# Reading side-chain substitutions in a minibinder against adenylate kinase

The target was a bacterial adenylate kinase, an enzyme that transfers phosphate between adenine nucleotides.

Target sequence: MAEVVYLTGAPATGKSTLTRALKEQIQDLQIFEFGERLTARLLSSGRVSDQTELRSRSAGAITLDDVREVDRELLDFVATHRTTRPVIIDSHAVTKENYGYRVTPYSLKEFEKLGPTQIWVLYTEPQVALQRIANNAQGRPQITEEEARFHTQLQASVATTYGMHLGTAIHFFDSAAPCAELASQLAARLMRS

Starting binder, 92 residues long: MSNKRVKVSAEKREVGELSLTELMITLVDAIGDIIIIPATSPYFKKFVKLVKEKGLTTYDEKARFAGKYIVMVLEENPGIDYGKVTVEVEDL

The site centred on a short target strand, Y101 to V103, and its flanking loops, which carry N98, Y99 and T104. The target's R57 to V67 stretch and its helix residues F150 and L154 bordered this core. The starting binder paired its fourth strand with the target strand through the backbones of I34 and I36, while binder I35, I37, Y43, V73 and L74 gathered around target Y99.

All structures and binding effects described here were computed, not measured. Each trial altered the best design so far, called the reference, and was compared with it.

## Trial 1: I34→V and N77→D

With I34→V and N77→D, the binder was predicted to hold the target more firmly. Valine, a branched strand-friendly residue like isoleucine, kept both the backbone hydrogen bond and the packing with target V103. In the binder's second helix, N77 had hydrogen-bonded to target N98 and rested against Y99, whereas D77 only grazed target A59.

The binder also shifted: its D33 gained a salt bridge to target R102, and its D81 lost a backbone hydrogen bond to target I62. Neither substitution could be credited alone, and both entered the reference.

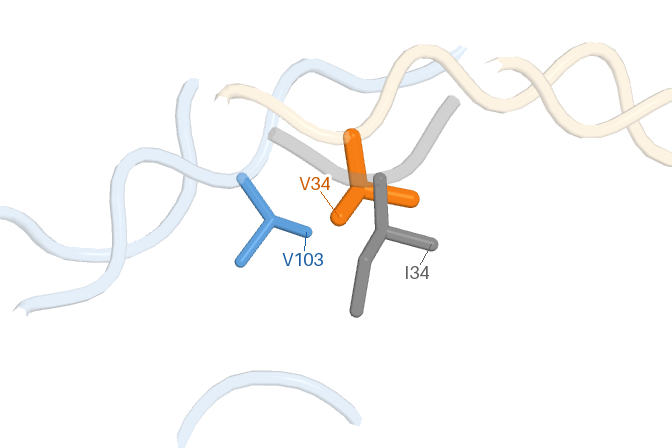
Binder I34→V beside target V103, with the old side chain in gray, the new one in orange and the target in blue. These views use one predicted model apiece and draw its polar contacts as dashes; the description keeps to bonds found in a majority of the models.

## Trial 2: L74→F

L74→F gave a binder modelled as far looser than the reference. Binder L74, in the second helix, had leaned on target Y99, and the variant could not be placed reliably on the target. Phenylalanine is larger and more rigid than leucine, so it may have fitted poorly among the neighbours it had in this design. The reference kept leucine.

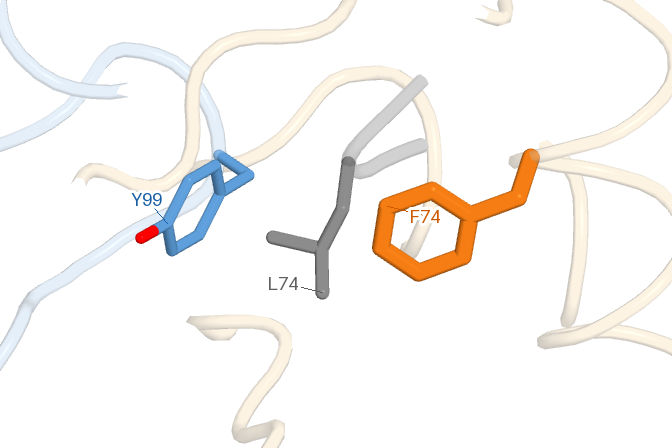
Binder L74→F near target Y99, with the variant laid onto the earlier design's pose.

## Trial 3: G32→H, D33→T and L74→M

The form carrying G32→H, D33→T and L74→M was predicted to grip the target far less tightly and was set aside. On the binder's fourth strand, G32 had brushed target V103 and P105, while D33 had formed a salt bridge with target R102 and a hydrogen bond with T104. The substitutions added bulk at a glycine, removed a charge and put a more flexible side chain beside target Y99. No dependable complex emerged, and their effects could not be separated.

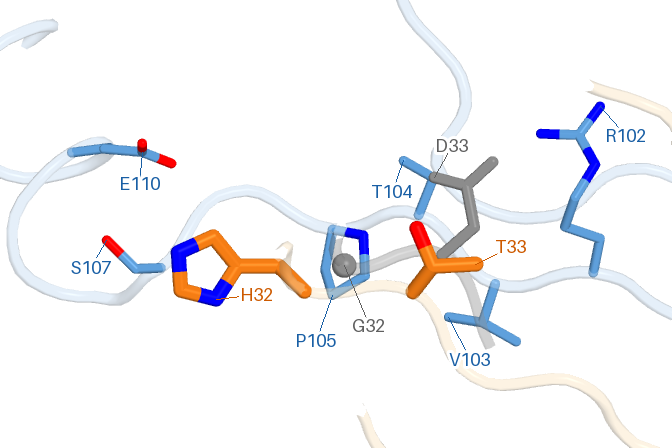
Binder D33→T and G32→H, with target residues including R102, V103, T104 and P105.

## Trial 4: P78→D

Against the reference, the P78→D variant bound more tightly in the prediction. Binder P78, at the end of the second helix, had made no steady target contact, and aspartate only skimmed target S56. Elsewhere, binder R13 gained a hydrogen bond to the backbone of target G60, and binder D77 settled against target Y99, although it also approached the like-charged target E97.

The benefit was therefore probably indirect, perhaps because removing proline's backbone constraint let neighbouring residues adjust. D78 was carried forward.

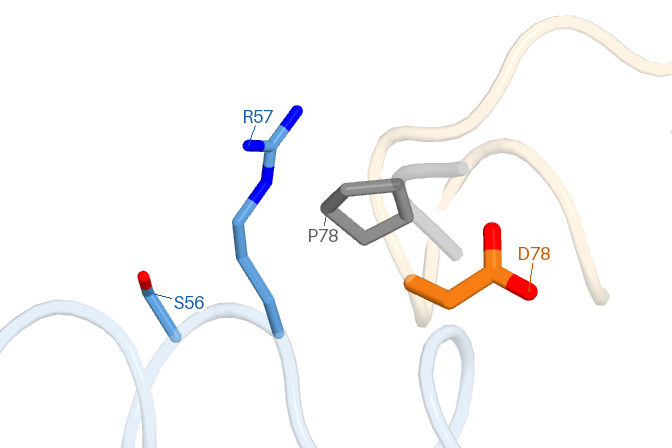
Binder P78→D with target S56 and R57.

## Trial 5: D33→S, I35→V and S41→K

When D33→S, I35→V and S41→K were introduced, the computed verdict was a large impairment, and the reference stood. Binder D33 had engaged target R102 and T104, binder I35 had lain against target Y99 and R102, and the binder's loop residue S41 had hydrogen-bonded to the backbone of target Y99. A long lysine would struggle to reproduce serine's short-range bond. With no trustworthy placement of the variant, however, that remained only one possible cause.

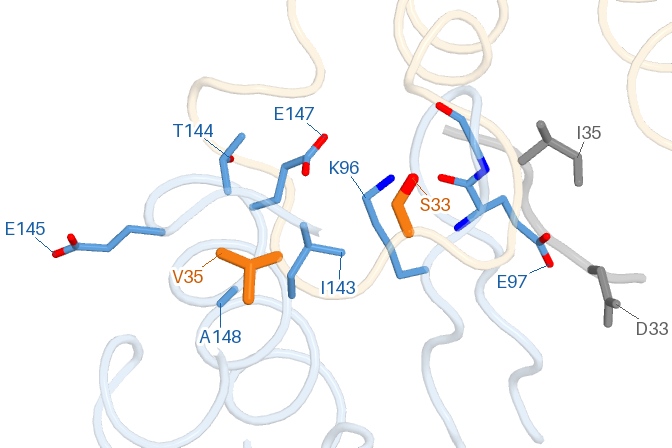
Binder D33→S and I35→V laid onto the earlier design's pose, with target residues including K96, E97, N98 and E145.

## Trial 6: V34→A and Y43→K

For the variant with V34→A and Y43→K, predicted affinity declined steeply. Binder V34 had paired with the backbone of target V103, and binder Y43, in the first helix, had covered target N98 and Y99. Alanine retains the backbone groups but favors strands less than valine, and lysine lacks tyrosine's flat packing surface. Either could explain why no convincing binding mode was found, and neither was kept.

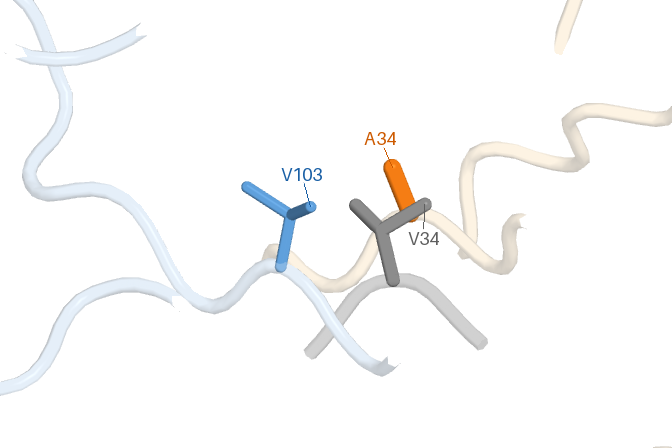
Binder V34→A with target V103.

## Trial 7: V73→E

With V73→E, the binder was expected to hold the target far less firmly. Binder V73, in the second helix, had been part of the nonpolar cluster around target Y99, and the variant had no reliable bound position. Burying a carboxylate without a partner is costly because it must shed water, so this single substitution suggested that the position needed a nonpolar side chain. Valine stayed.

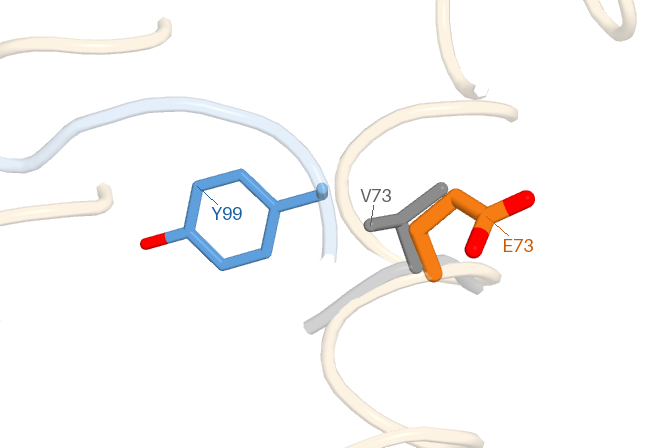
Binder V73→E near target Y99, with the variant overlaid on the earlier design's pose.

## Trial 8: G32→D and D33→L

G32→D and D33→L together gave a binder computed to be looser than the reference. Binder D32 made only glancing contact with target V103 and P105. Binder L33 still rested on target T104 but could neither hydrogen-bond to it nor form a salt bridge with R102.

Further away, the salt bridge from binder D29 to target R102 and the hydrogen bond from binder R13 to target G60 disappeared. New contacts from binder P38 to target F150 and from binder D77 to target N98 apparently did not compensate, and the pair was dropped.

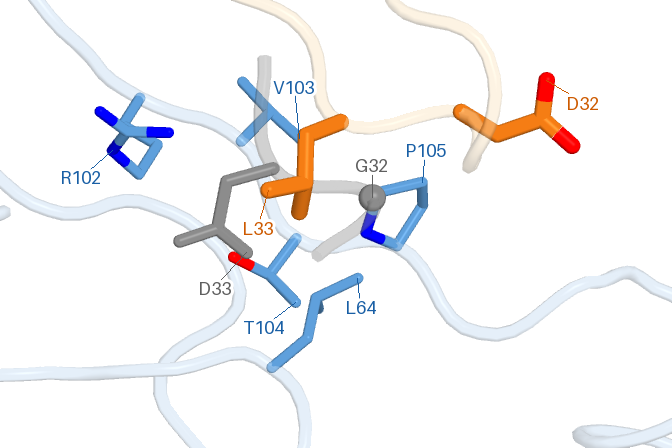
Binder D33→L and G32→D with target L64, R102, V103, T104 and P105.

## Trial 9: D29→E, I36→V and Y43→F

The D29→E, I36→V and Y43→F form was modelled as gripping the target much less tightly and was not adopted. Each substitution looked conservative. The first lengthened the third-strand acid that paired with target R102, the second shortened a residue whose backbone bonded to target Y101, and the third removed a hydroxyl from the ring beside target N98 and Y99. Together they left no credible complex, so the contacts could not identify the cause.

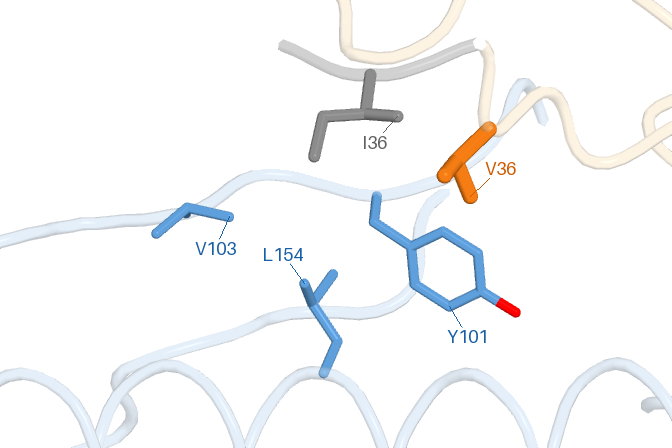
Binder I36→V laid onto the earlier design's pose, with target Y101, V103 and L154.

## Trial 10: G32→V and V34→F

Compared with the reference, the variant with G32→V and V34→F was predicted to bind far more weakly. Binder G32 had lightly touched target P105, and binder V34 had shared a backbone hydrogen bond with target V103. Both substitutions added bulk where the chains ran close together, which may have obstructed strand pairing, although the variant's placement was too uncertain to show it. The reference was unchanged.

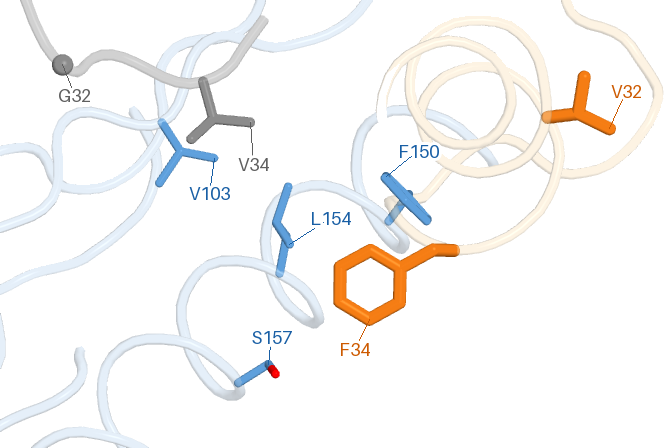
Binder V34→F and G32→V overlaid on the earlier design's pose, with target V103, F150, L154 and S157.

## Trial 11: D33→W

When D33→W was introduced, the predicted verdict was essentially no change. Tryptophan gave up aspartate's salt bridge to target R102 and hydrogen bond to T104, but stayed against T104 and reached target I62. Its broad ring may have repaid in packing what was lost in polar bonds, so this salt bridge did not appear indispensable. The reference retained D33.

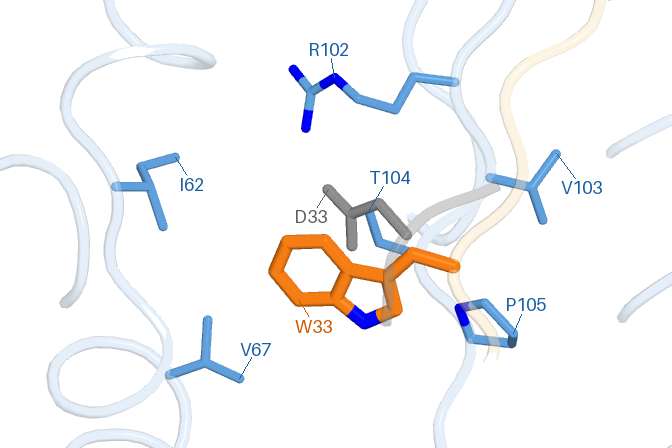
Binder D33→W with target residues including I62, R102 and T104.

## Trial 12: P38→D

For the P38→D variant, computed affinity fell sharply. Binder P38, at the end of the fourth strand, had sat against target Y101, and the variant found no well-defined position on the target. Proline's ring packs well against aromatic rings and restrains the backbone. Aspartate probably lost both advantages while bringing charge to a nonpolar contact, and it was not kept.

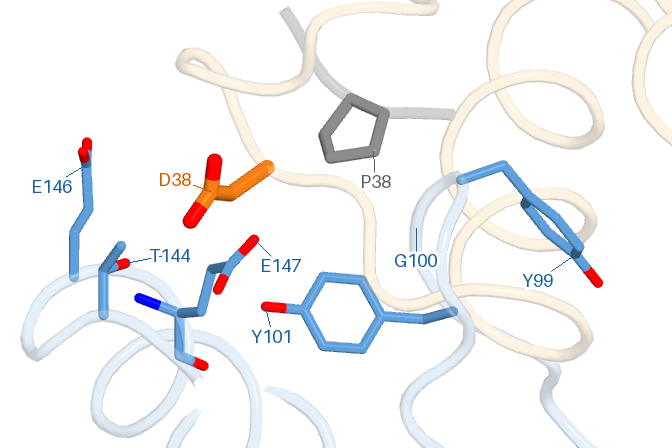
Binder P38→D laid onto the earlier design's pose, with target residues including Y99, Y101, E146 and E147.

## Trial 13: I37→V and I80→E

With I37→V and I80→E, the binder was predicted to hold the target much less firmly. Binder I37 had contacted target Y99 from the fourth strand, and binder I80 had met target G60 from a loop. Trimming the first or charging the second could each have weakened nonpolar packing, but no reliable structure distinguished these possibilities. Both isoleucines remained.

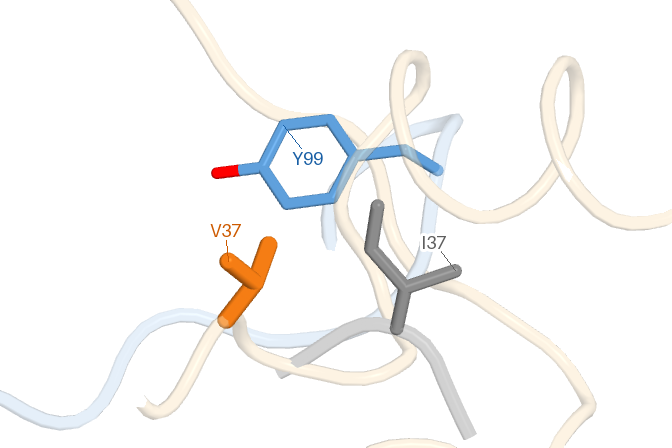
Binder I37→V near target Y99, with the variant laid onto the earlier design's pose.

## Trial 14: I35→M

I35→M produced a binder modelled as about as tight as the reference. Methionine preserved this strand position's contact with target Y99 but lost the one with R102. Binder I31 moved from target L64 to V67, binder I36 gained packing with target Y101, and binder I80 left target G60. These exchanges seemed to balance, suggesting that position 35 had some latitude among nonpolar residues. The reference stayed as it was.

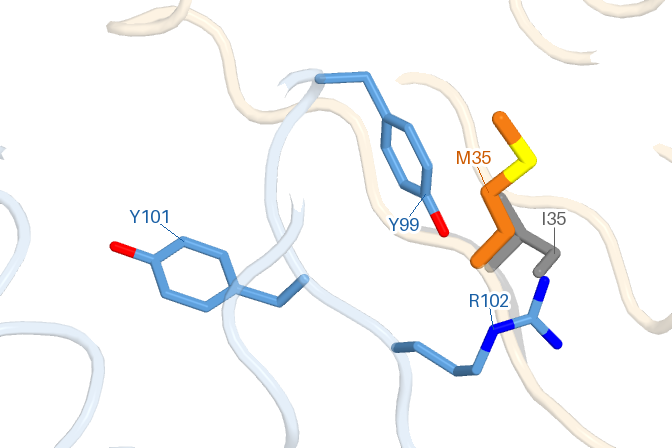
Binder I35→M with target Y99, Y101 and R102.

## Trial 15: R13→H, I35→V and L74→F

The R13→H, I35→V and L74→F form was predicted to grip the target more tightly and became the reference. In a binder loop, H13 lay against target A59, replacing arginine's hydrogen bond to the target G60 backbone. Binder V35 and F74 both met target Y99, though V35 no longer reached R102. Binder D33 gained a salt bridge to target R57, and binder D77 a hydrogen bond to target N98. Meanwhile, binder Y43 and I80 lost contact with target N98 and G60, respectively.

L74→F alone had fared very poorly in trial 2, so its effect depended on context. The smaller V35 may have made room for the ring, but binder positions 13 and 78 also differed, and no variant isolated the cause.

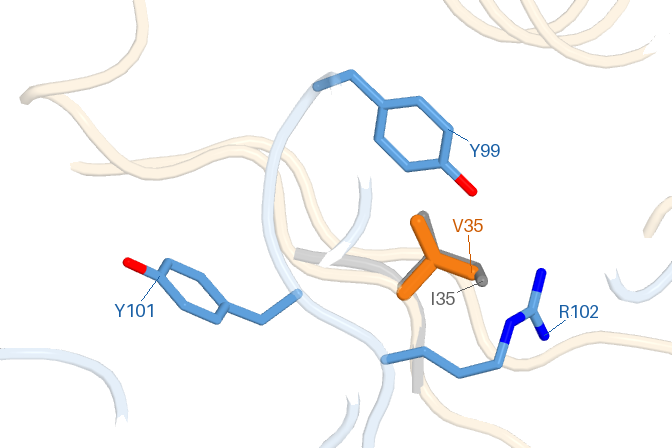
Binder I35→V with target Y99, Y101 and R102.

## Trial 16: I31→T and V35→A

Set against the reference, the variant with I31→T and V35→A bound far more weakly in the prediction and was discarded. The binder's loop residue I31 had nestled among target I62, T63, L64 and V67, whereas the smaller, polar threonine reached only L64. Binder A35 still touched target Y99, with less surface to offer. Binder Y43 regained target N98, but binder D33 lost its salt bridge to target R57. Thinner nonpolar packing at either substituted position was a plausible cause.

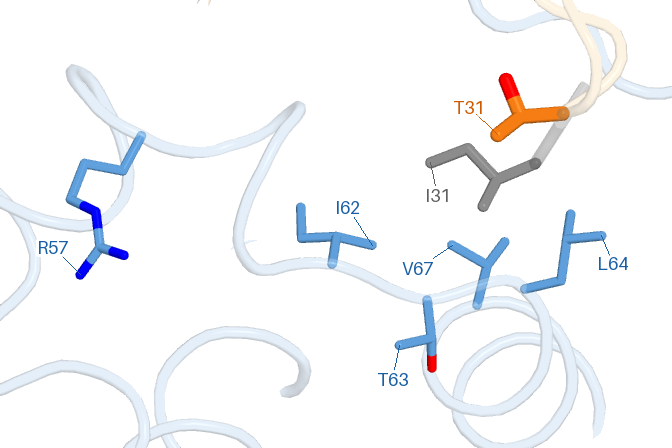
Binder I31→T with target R57, I62, T63, L64 and V67.

## Trial 17: I31→Y

When I31→Y was introduced, the computed verdict was impairment. Tyrosine kept contact with target T63, L64 and V67 and exchanged packing against I62 for a hydrogen bond to its backbone. Nearby, binder D33 lost its hydrogen bond to target T104. This largely aliphatic patch seemed to suit compact isoleucine better than a long ring with a polar tip, and I31 stayed.

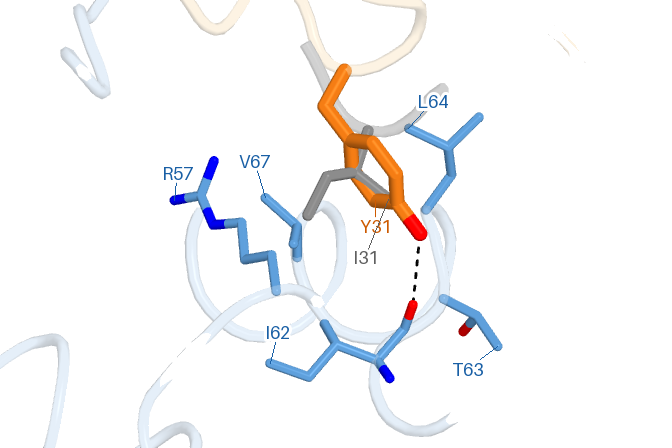
Binder I31→Y with target R57, I62, T63, L64 and V67.

## Trial 18: D29→E and F74→M

For the variant with D29→E and F74→M, predicted affinity declined greatly. Binder E29 maintained the salt bridge to target R102, but binder M74 lost target Y99 and only grazed R102. Binder I31 also withdrew from target I62 and T63, and binder D33 lost its bridge to target R57. The missing aromatic packing may have mattered, or the longer acid may have displaced the neighbouring loop. Neither substitution was retained.

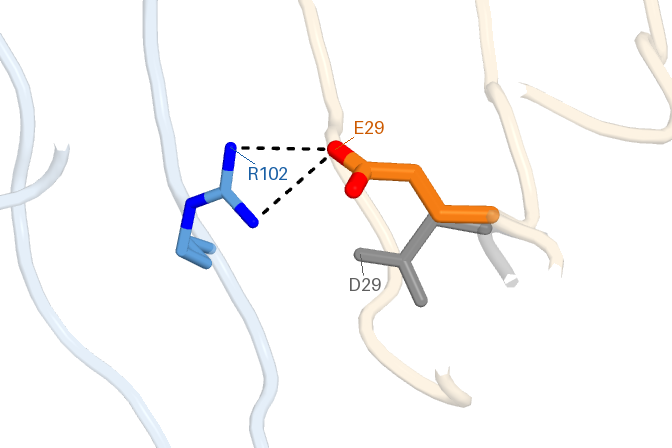
Binder D29→E beside target R102, with the old binder laid onto the new pose.

## The final design and what the target wants

The best design was the reference from trial 15, predicted to bind far better than the start. It carried R13→H, I34→V, I35→V, L74→F, N77→D and P78→D.

Final sequence: MSNKRVKVSAEKHEVGELSLTELMITLVDAIGDVVIIPATSPYFKKFVKLVKEKGLTTYDEKARFAGKYIVMVFEEDDGIDYGKVTVEVEDL

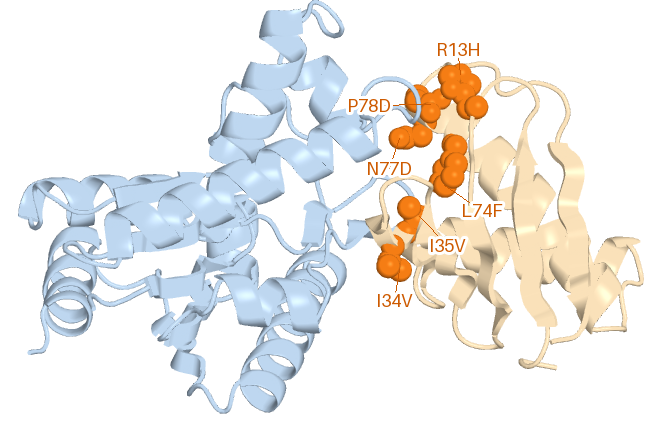
The whole final complex, with the target pale blue, the binder pale orange and side chains that differ from the start as orange spheres.

The predictions favored a binder strand that paired with target V103 and Y101 through branched residues at binder positions 34 and 36, ending in a proline at 38 against target Y101 and F150. They also favored enclosing target Y99 with the binder's nonpolar and aromatic V35, I37, Y43, V73 and F74, while binder S41 hydrogen-bonded to its backbone. Sizes within this cluster seemed best chosen together.

At binder position 31, isoleucine best suited the target's I62 to V67 patch among the residues tried. Binder D29 and D33 complemented target R102, with D33 also reaching target R57, although tryptophan at 33 had served about equally well in an earlier reference. Aspartate was favored over proline at the peripheral binder position 78.

The clearest things to avoid were acids at binder positions 38 and 73 and tyrosine at 31. Replacing binder G32 or Y43, lengthening D29, or placing methionine at 74 also accompanied weaker predicted binding, though always alongside other substitutions.